# A nanobody against a helical face of a RidA family protein

A leucine lay at the heart of the site on this RidA family protein from Alphaproteobacteria, offering a hydrophobic foothold on a helix otherwise rich in charged side chains. All structures and binding effects described here were computed, not measured in a laboratory.

Target: MERLSSGSTWEERSGYSRAVVSNGFVFVSATAATGQDGEVLCKGDLHGQTRAIFLKLEEVLTRAGSGLDRVVQTRLYITDIARWAEAGRAHAEVFGDARPAMSLVHVLPFLDPDMLIEGELVAAVG

Starting nanobody: QVQLVESGGGLVQPGRSLRLSCAASGYEFSNYAMAWYRQAPGKQRELVASIFSKGFADYADSVKGRFTISRDNGKNTVYLQMNSLKPEDTAVYYCNVFASDYWGQGTQVTVSS

Computed backbone of the complex, before any changes:
């Protein structure tokens, strides 16, 4: 079992990893559309934030021996369910060929109200 | 060892163009998303453009329609074509493996009459 970090202080505070590799899969923690300095990317733009999340996750997947084309499951947590189609369109742009199992879940606001979405995924390794 | 080396910066007049290059080595370049950031004096670094390993691109609103990010996976190089440059584009531009701690040294772009 291999554990991957992205260096976030939240990982230490809450005792979690960015990703865990086990039994031929990588399991990736929910990730927000924030840049390297903690800034919210694509403010007000749910489509853009969804794509930004998957840009961030591509780095983690590659370190795990995987890639976006090997994703088998996604979960998207959005704060405004009426805008689901914007997240869905971004998801289709990234995963149209891979076609992972998908959940889209309506949630209460995140700590930063400019965060419109978080995303997590599972991918095959190898 | 991961290395990112930017080039192509310079002093130009408003309205002109520059093309930045970032030569990458020491990792599987074709499997990673890449980004250009910029930092003006006294300001935070800001994301300018990013590109998925498969070539899909995204842009900050301030540069959309003027800047184009592209990549050549055969040459391990990412580019930023900067058209219609404005004084507010003046900054040090950094190449970055997106969502990582790997940064280039930066190249200065100065847009001044």

Numbering runs sequentially along each chain, not by an antibody scheme. Each design was compared with its parent, the best design up to that point.

## Y32Q+F98D

Binder Tyr32 in CDR1 rested against target Glu59 and Thr62, and Phe98 in CDR3 against target Leu55 and Lys56. The variant was predicted to bind far less tightly than the parent. No reliable pose emerged. Losing either ring could have been responsible, and aspartate would be a poor neighbor for leucine.

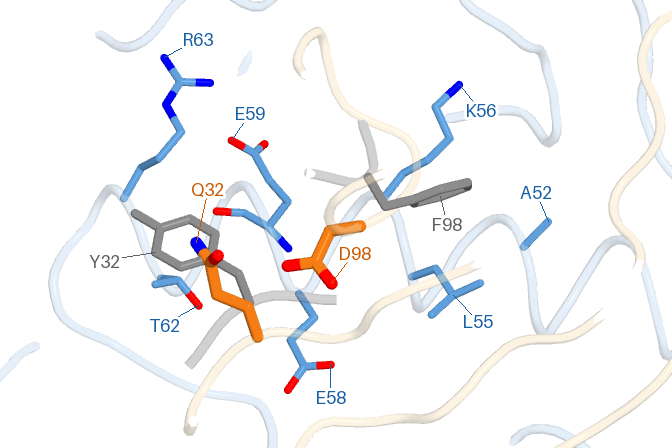
Y32Q+F98D near target Leu55, Lys56, Glu59 and Thr62, with old side chains gray, new ones orange and target residues blue. Each close-up shows one of several predicted models, with close polar atoms joined by dashes; some don't hold up in repeat predictions, and the text doesn't count them.

## F52L

Binder Phe52 in CDR2 nestled among target Phe54, Leu55, Leu68 and Val94. With leucine there, predicted affinity was much lower, and no placement was dependable. The smaller side chain perhaps filled this hydrophobic patch poorly in this parent.

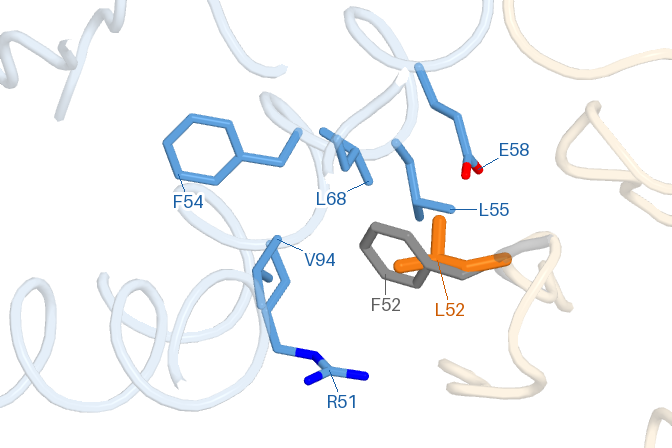
F52L, laid onto the earlier design's pose, near target Phe54, Leu55, Leu68 and Val94.

## F56I

Binder Phe56 in CDR2 only grazed target Arg51 and Glu93. Against the parent, F56I won on predicted binding and was carried forward. Isoleucine made equally faint contact, but binder Asp58 now leaned on target Arg51 as well as pairing with its charge. Removing the ring may have let the loop settle.

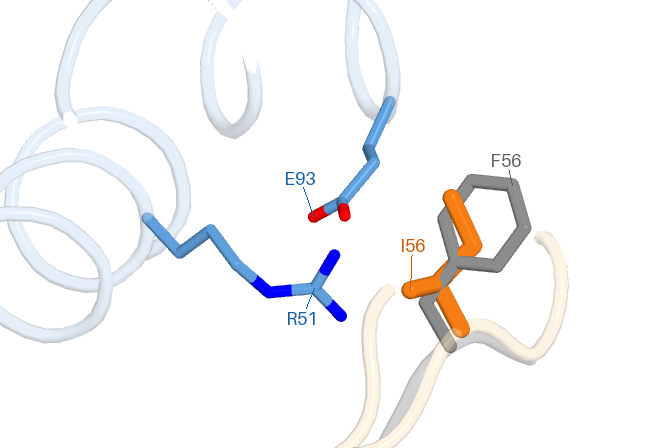
F56I beside target Arg51 and Glu93.

## S53Q+D101N

Binder Ser53 in CDR2 hydrogen-bonded to target Glu58 through backbone and side chain, while Asp101 in CDR3 bonded to target Gln36. Computed affinity fell sharply, and the pose was uncertain. Glutamine may have been too long to reproduce serine's close grip, though the swaps were not separated.

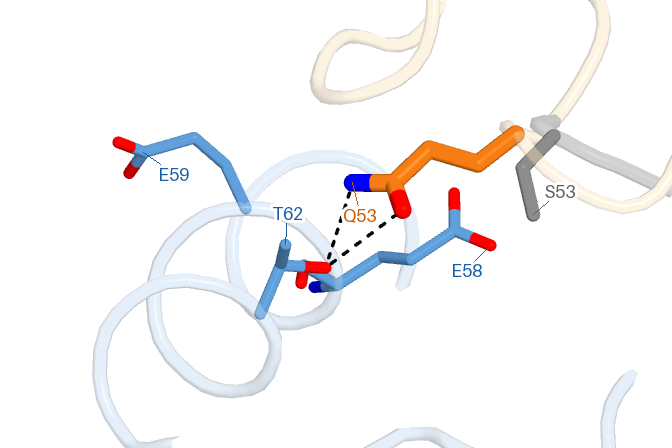
S53Q near target Glu58, Glu59 and Thr62.

## I51V+S53T

Binder Ile51 in CDR2 brushed target Leu55, and Ser53 held target Glu58. This variant was expected to bind much less strongly and had no trustworthy pose. Threonine kept a hydroxyl, but its extra methyl may have crowded the hydrogen bonds. A contribution from Val51 could not be excluded.

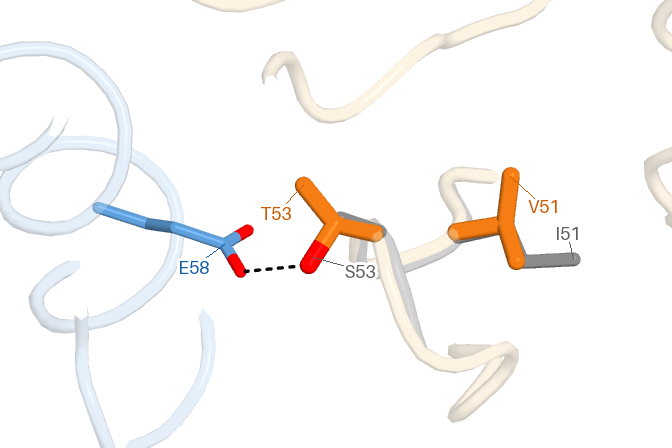
I51V+S53T near target Glu58.

## N31K+D58V

The backbone of binder Asn31 in CDR1 bonded to target Thr62, and Asp58 in CDR2 formed a salt bridge with target Arg51. Together the swaps helped predicted binding, giving a new parent.

In a shifted pose, Lys31 kept the backbone bond and also lay against Thr62, while Val58 met target Arg51, Glu93 and Val94. Binder Ala33 gained a backbone bond to target Glu58, and framework Arg45 lost its salt bridge to target Asp37. Broader nonpolar contact may have outweighed the lost charge pairs, but neither swap could be credited alone.

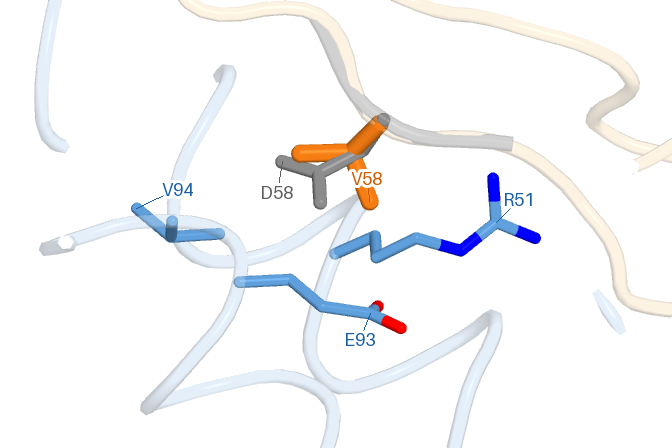
D58V near target Arg51, Glu93 and Val94, with the old binder laid onto the new pose.

## Y32R+N96G

Binder Tyr32 lay against target Glu59 and Thr62, whereas Asn96 in CDR3 had no lasting contact. The variant bound far less tightly in the prediction. Arg32 formed a salt bridge with Glu59 but left Thr62, and binder Lys31 and Ala33 lost their backbone bonds to the target. The new charge pair apparently could not compensate, and glycine may also have loosened CDR3.

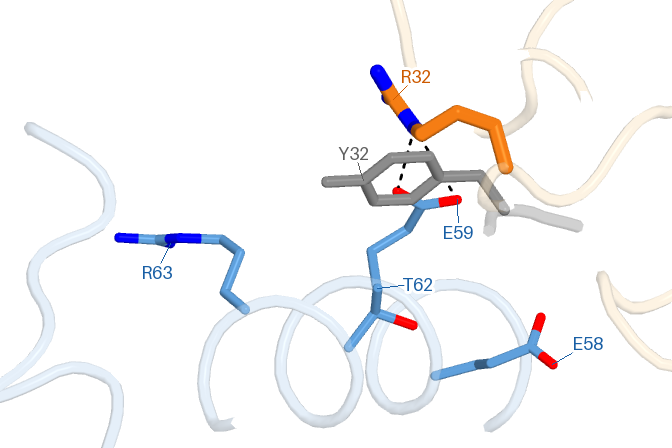
Y32R near target Glu58, Glu59 and Thr62.

## F52L+I56F

Binder Phe52 now touched target Glu58 as well as the hydrophobic patch, and Ile56 skimmed target Glu93 and Val94. Modelled affinity was far below the parent's, with no credible pose. Each swap moved toward a residue that had fared worse earlier, so either might have contributed.

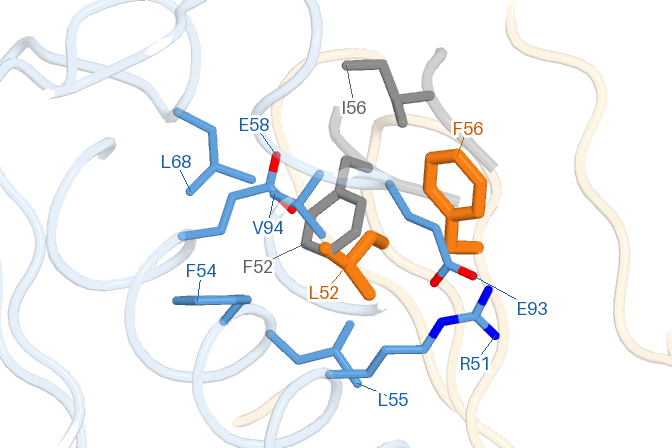
F52L+I56F near target Phe54, Leu55, Leu68, Glu93 and Val94.

## A99N+D101L

In CDR3, binder Ala99 had no steady partner and Asp101 rested on target Gln36. The pair lost heavily on predicted binding. Asn99 only brushed the target, and Leu101 made no stable contact. The pose shifted, bringing binder Asp61 near target Asp45, where like charges may have repelled.

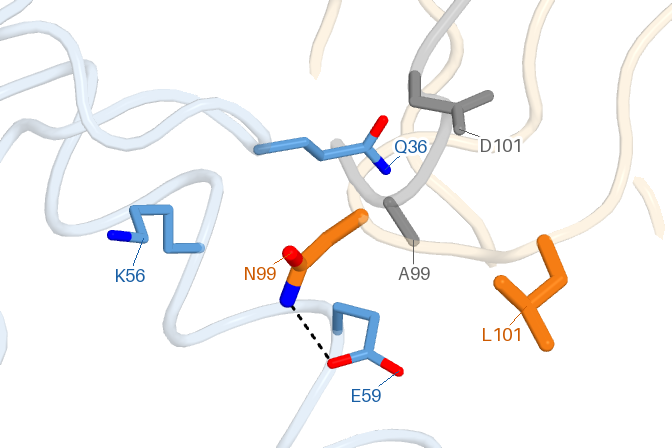
A99N+D101L near target Gln36, Lys56 and Glu59.

## F52L

The swap was made alone on the current parent, whose Phe52 spanned target Phe54, Leu55, Glu58, Leu68 and Val94. Computed affinity was greatly diminished. In a shifted pose, Leu52 reached only Phe54 and Leu55, and binder Ala33 lost its bond to Glu58. Gains elsewhere in CDR2 seemingly could not offset these losses in this setting.

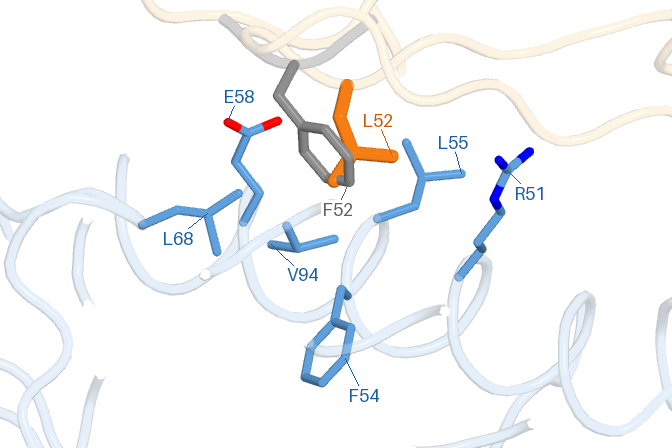
F52L near target Phe54, Leu55, Glu58, Leu68 and Val94.

## K54R+I56L

In CDR2, binder Lys54 lightly touched target Glu58 and Asp69, as Ile56 did target Glu93 and Val94. The variant was predicted to bind less strongly. Yet Arg54 settled against Asp69 and Leu56 against Val94, so the contacts did not explain the decline.

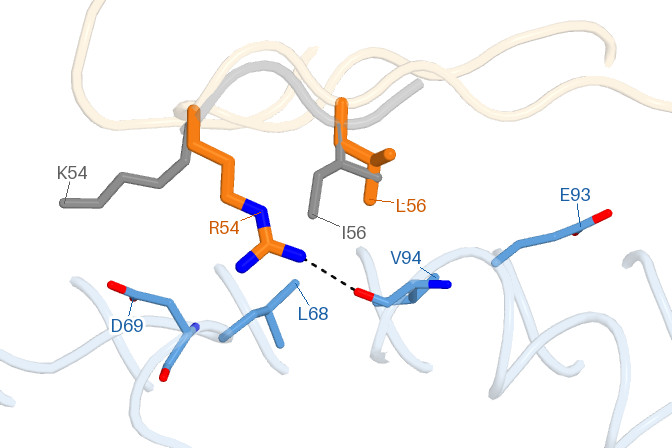
K54R+I56L near target Asp69, Glu93 and Val94.

## A33V+N96E

Binder Ala33 in CDR1 offered its backbone to target Glu58, while Asn96 had no regular partner. The swaps badly hurt predicted binding and left the pose unresolved. Branched valine may have obstructed the backbone's approach, although the added charge at binder position 96 could also have mattered.

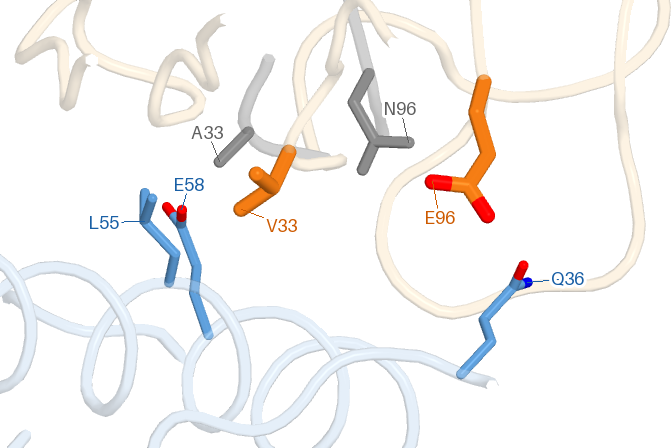
A33V+N96E near target Gln36, Leu55 and Glu58.

## Y59Q+A99L

Binder Tyr59 in CDR2 grazed target His47 and Arg51, and Ala99 lacked steady contact. Modelled binding was less tight than the parent's. Gln59 brushed target Cys42, and Leu99 lay against target Gly35, Gln36 and Lys56. However, the pose moved, and binder Tyr32 and Ala33 lost hold of target Glu59 and Glu58, respectively. The CDR3 gain may have come at CDR1's expense.

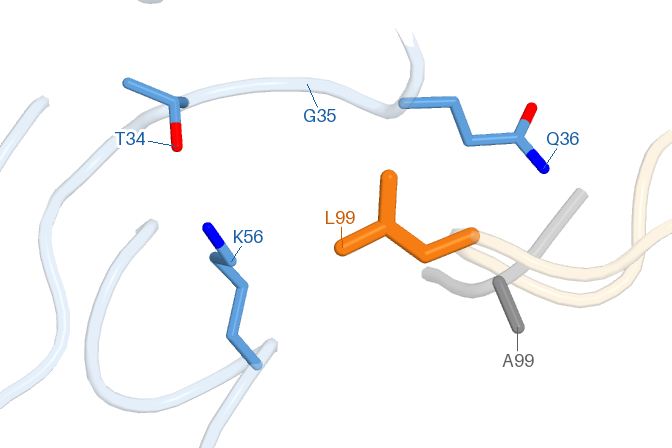
A99L near target Gly35, Gln36 and Lys56.

## A33G+I51V

Binder Ala33 bonded through its backbone to target Glu58, and Ile51 had no persistent contact. Predicted affinity was higher, and this design became the parent. Gly33 kept the bond, and Val51 just reached target Leu55. Smaller side chains may have eased the fit against the helix, though the contacts offered little explanation and neither swap was isolated.

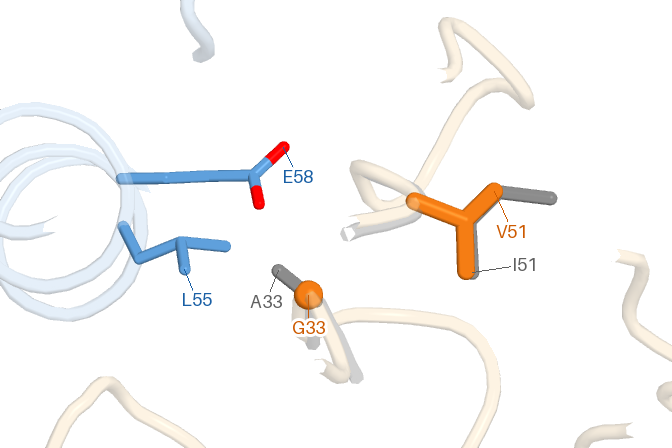
A33G+I51V near target Leu55 and Glu58.

## S50G+F52L

In CDR2, binder Ser50 pressed against target Leu55, and Phe52 covered the hydrophobic patch. Against the parent, the pair won on computed binding and was kept.

The pose shifted, with Gly50 hardly meeting Leu55 and Leu52 resting on target Leu55 and Val94. Binder Lys54 bonded to Val94's backbone, and Ile56 settled against target Arg51. Since F52L had fared poorly before, its effect evidently depended on context. Gly50, perhaps with the inherited Gly33 and Val51, may have made room for a seating that suited leucine.

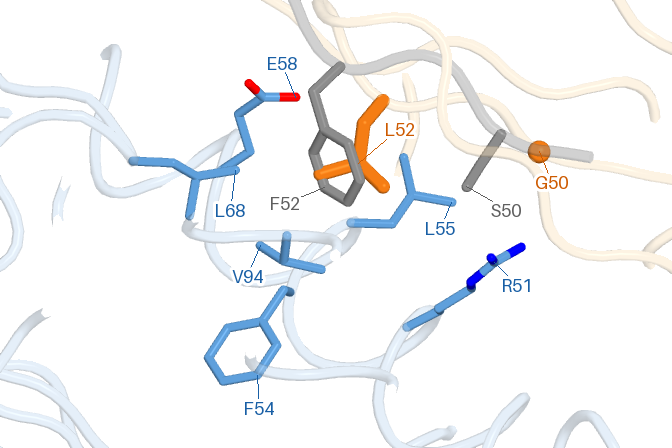
S50G+F52L near target Arg51, Leu55 and Val94.

## Y32H+L52V

Binder Tyr32 lay on target Glu59 and Thr62, and Leu52 on target Leu55 and Val94. Expected affinity declined. His32 hydrogen-bonded to Glu59 and stayed against Thr62, while Val52 kept Leu55 but traded Val94 for target Leu68. Binder Ala99 and Trp103 lost contacts, and binder Asp61 approached target Asp45, which may together have outweighed the new bond.

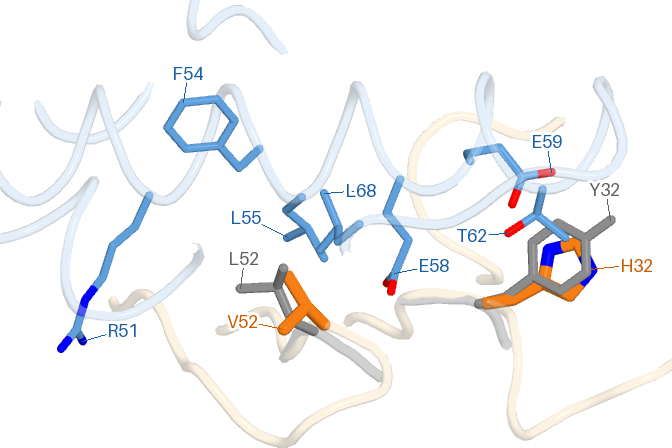
Y32H+L52V near target Leu55, Glu59, Thr62 and Leu68.

## The final design

The best design carried N31K+A33G+S50G+I51V+F52L+F56I+D58V. It was predicted to bind far better than the starting nanobody, with a confidently modelled interface.

Final nanobody: QVQLVESGGGLVQPGRSLRLSCAASGYEFSKYGMAWYRQAPGKQRELVAGVLSKGIAVYADSVKGRFTISRDNGKNTVYLQMNSLKPEDTAVYYCNVFASDYWGQGTQVTVSS

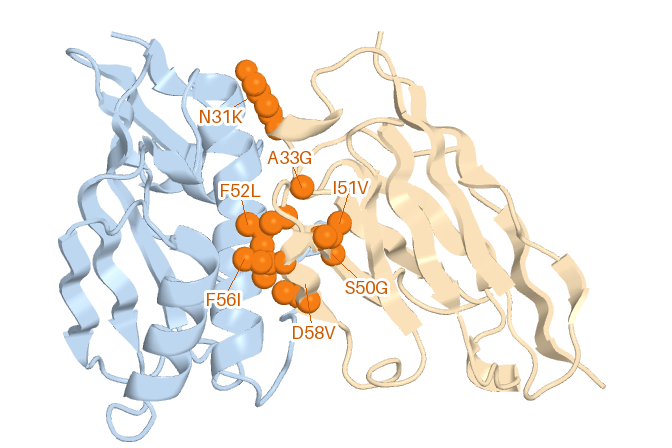
The whole final complex, with the target pale blue, the binder pale orange and side chains that differ from the start as orange spheres.

## What the target wanted

The predictions favored hydrophobic cover for target Leu55, supplied by binder Leu52 and Phe98. Position 52 preferred phenylalanine in earlier parents, and leucine succeeded only alongside Gly33, Gly50 and Val51. Aliphatic binder Ile56 and Val58 suited the neighboring surface around target Arg51.

They also favored small residues at target Glu58, held by the backbone of binder Gly33 and by Ser53. Binder Tyr32 covered target Glu59 and Thr62, with Lys31 also holding Thr62. At the rim, binder Arg45 and Lys64 paired with target Asp37 and Asp45, respectively, and Trp103 rested on target Gln36.

Designs that enlarged binder positions 33, 53 or 99, or replaced Tyr32, all had weaker predicted binding, although each carried another swap. The predictions likewise argued against bringing acidic groups near target Asp45, and against gaining a local contact at the cost of CDR1's hold on the helix.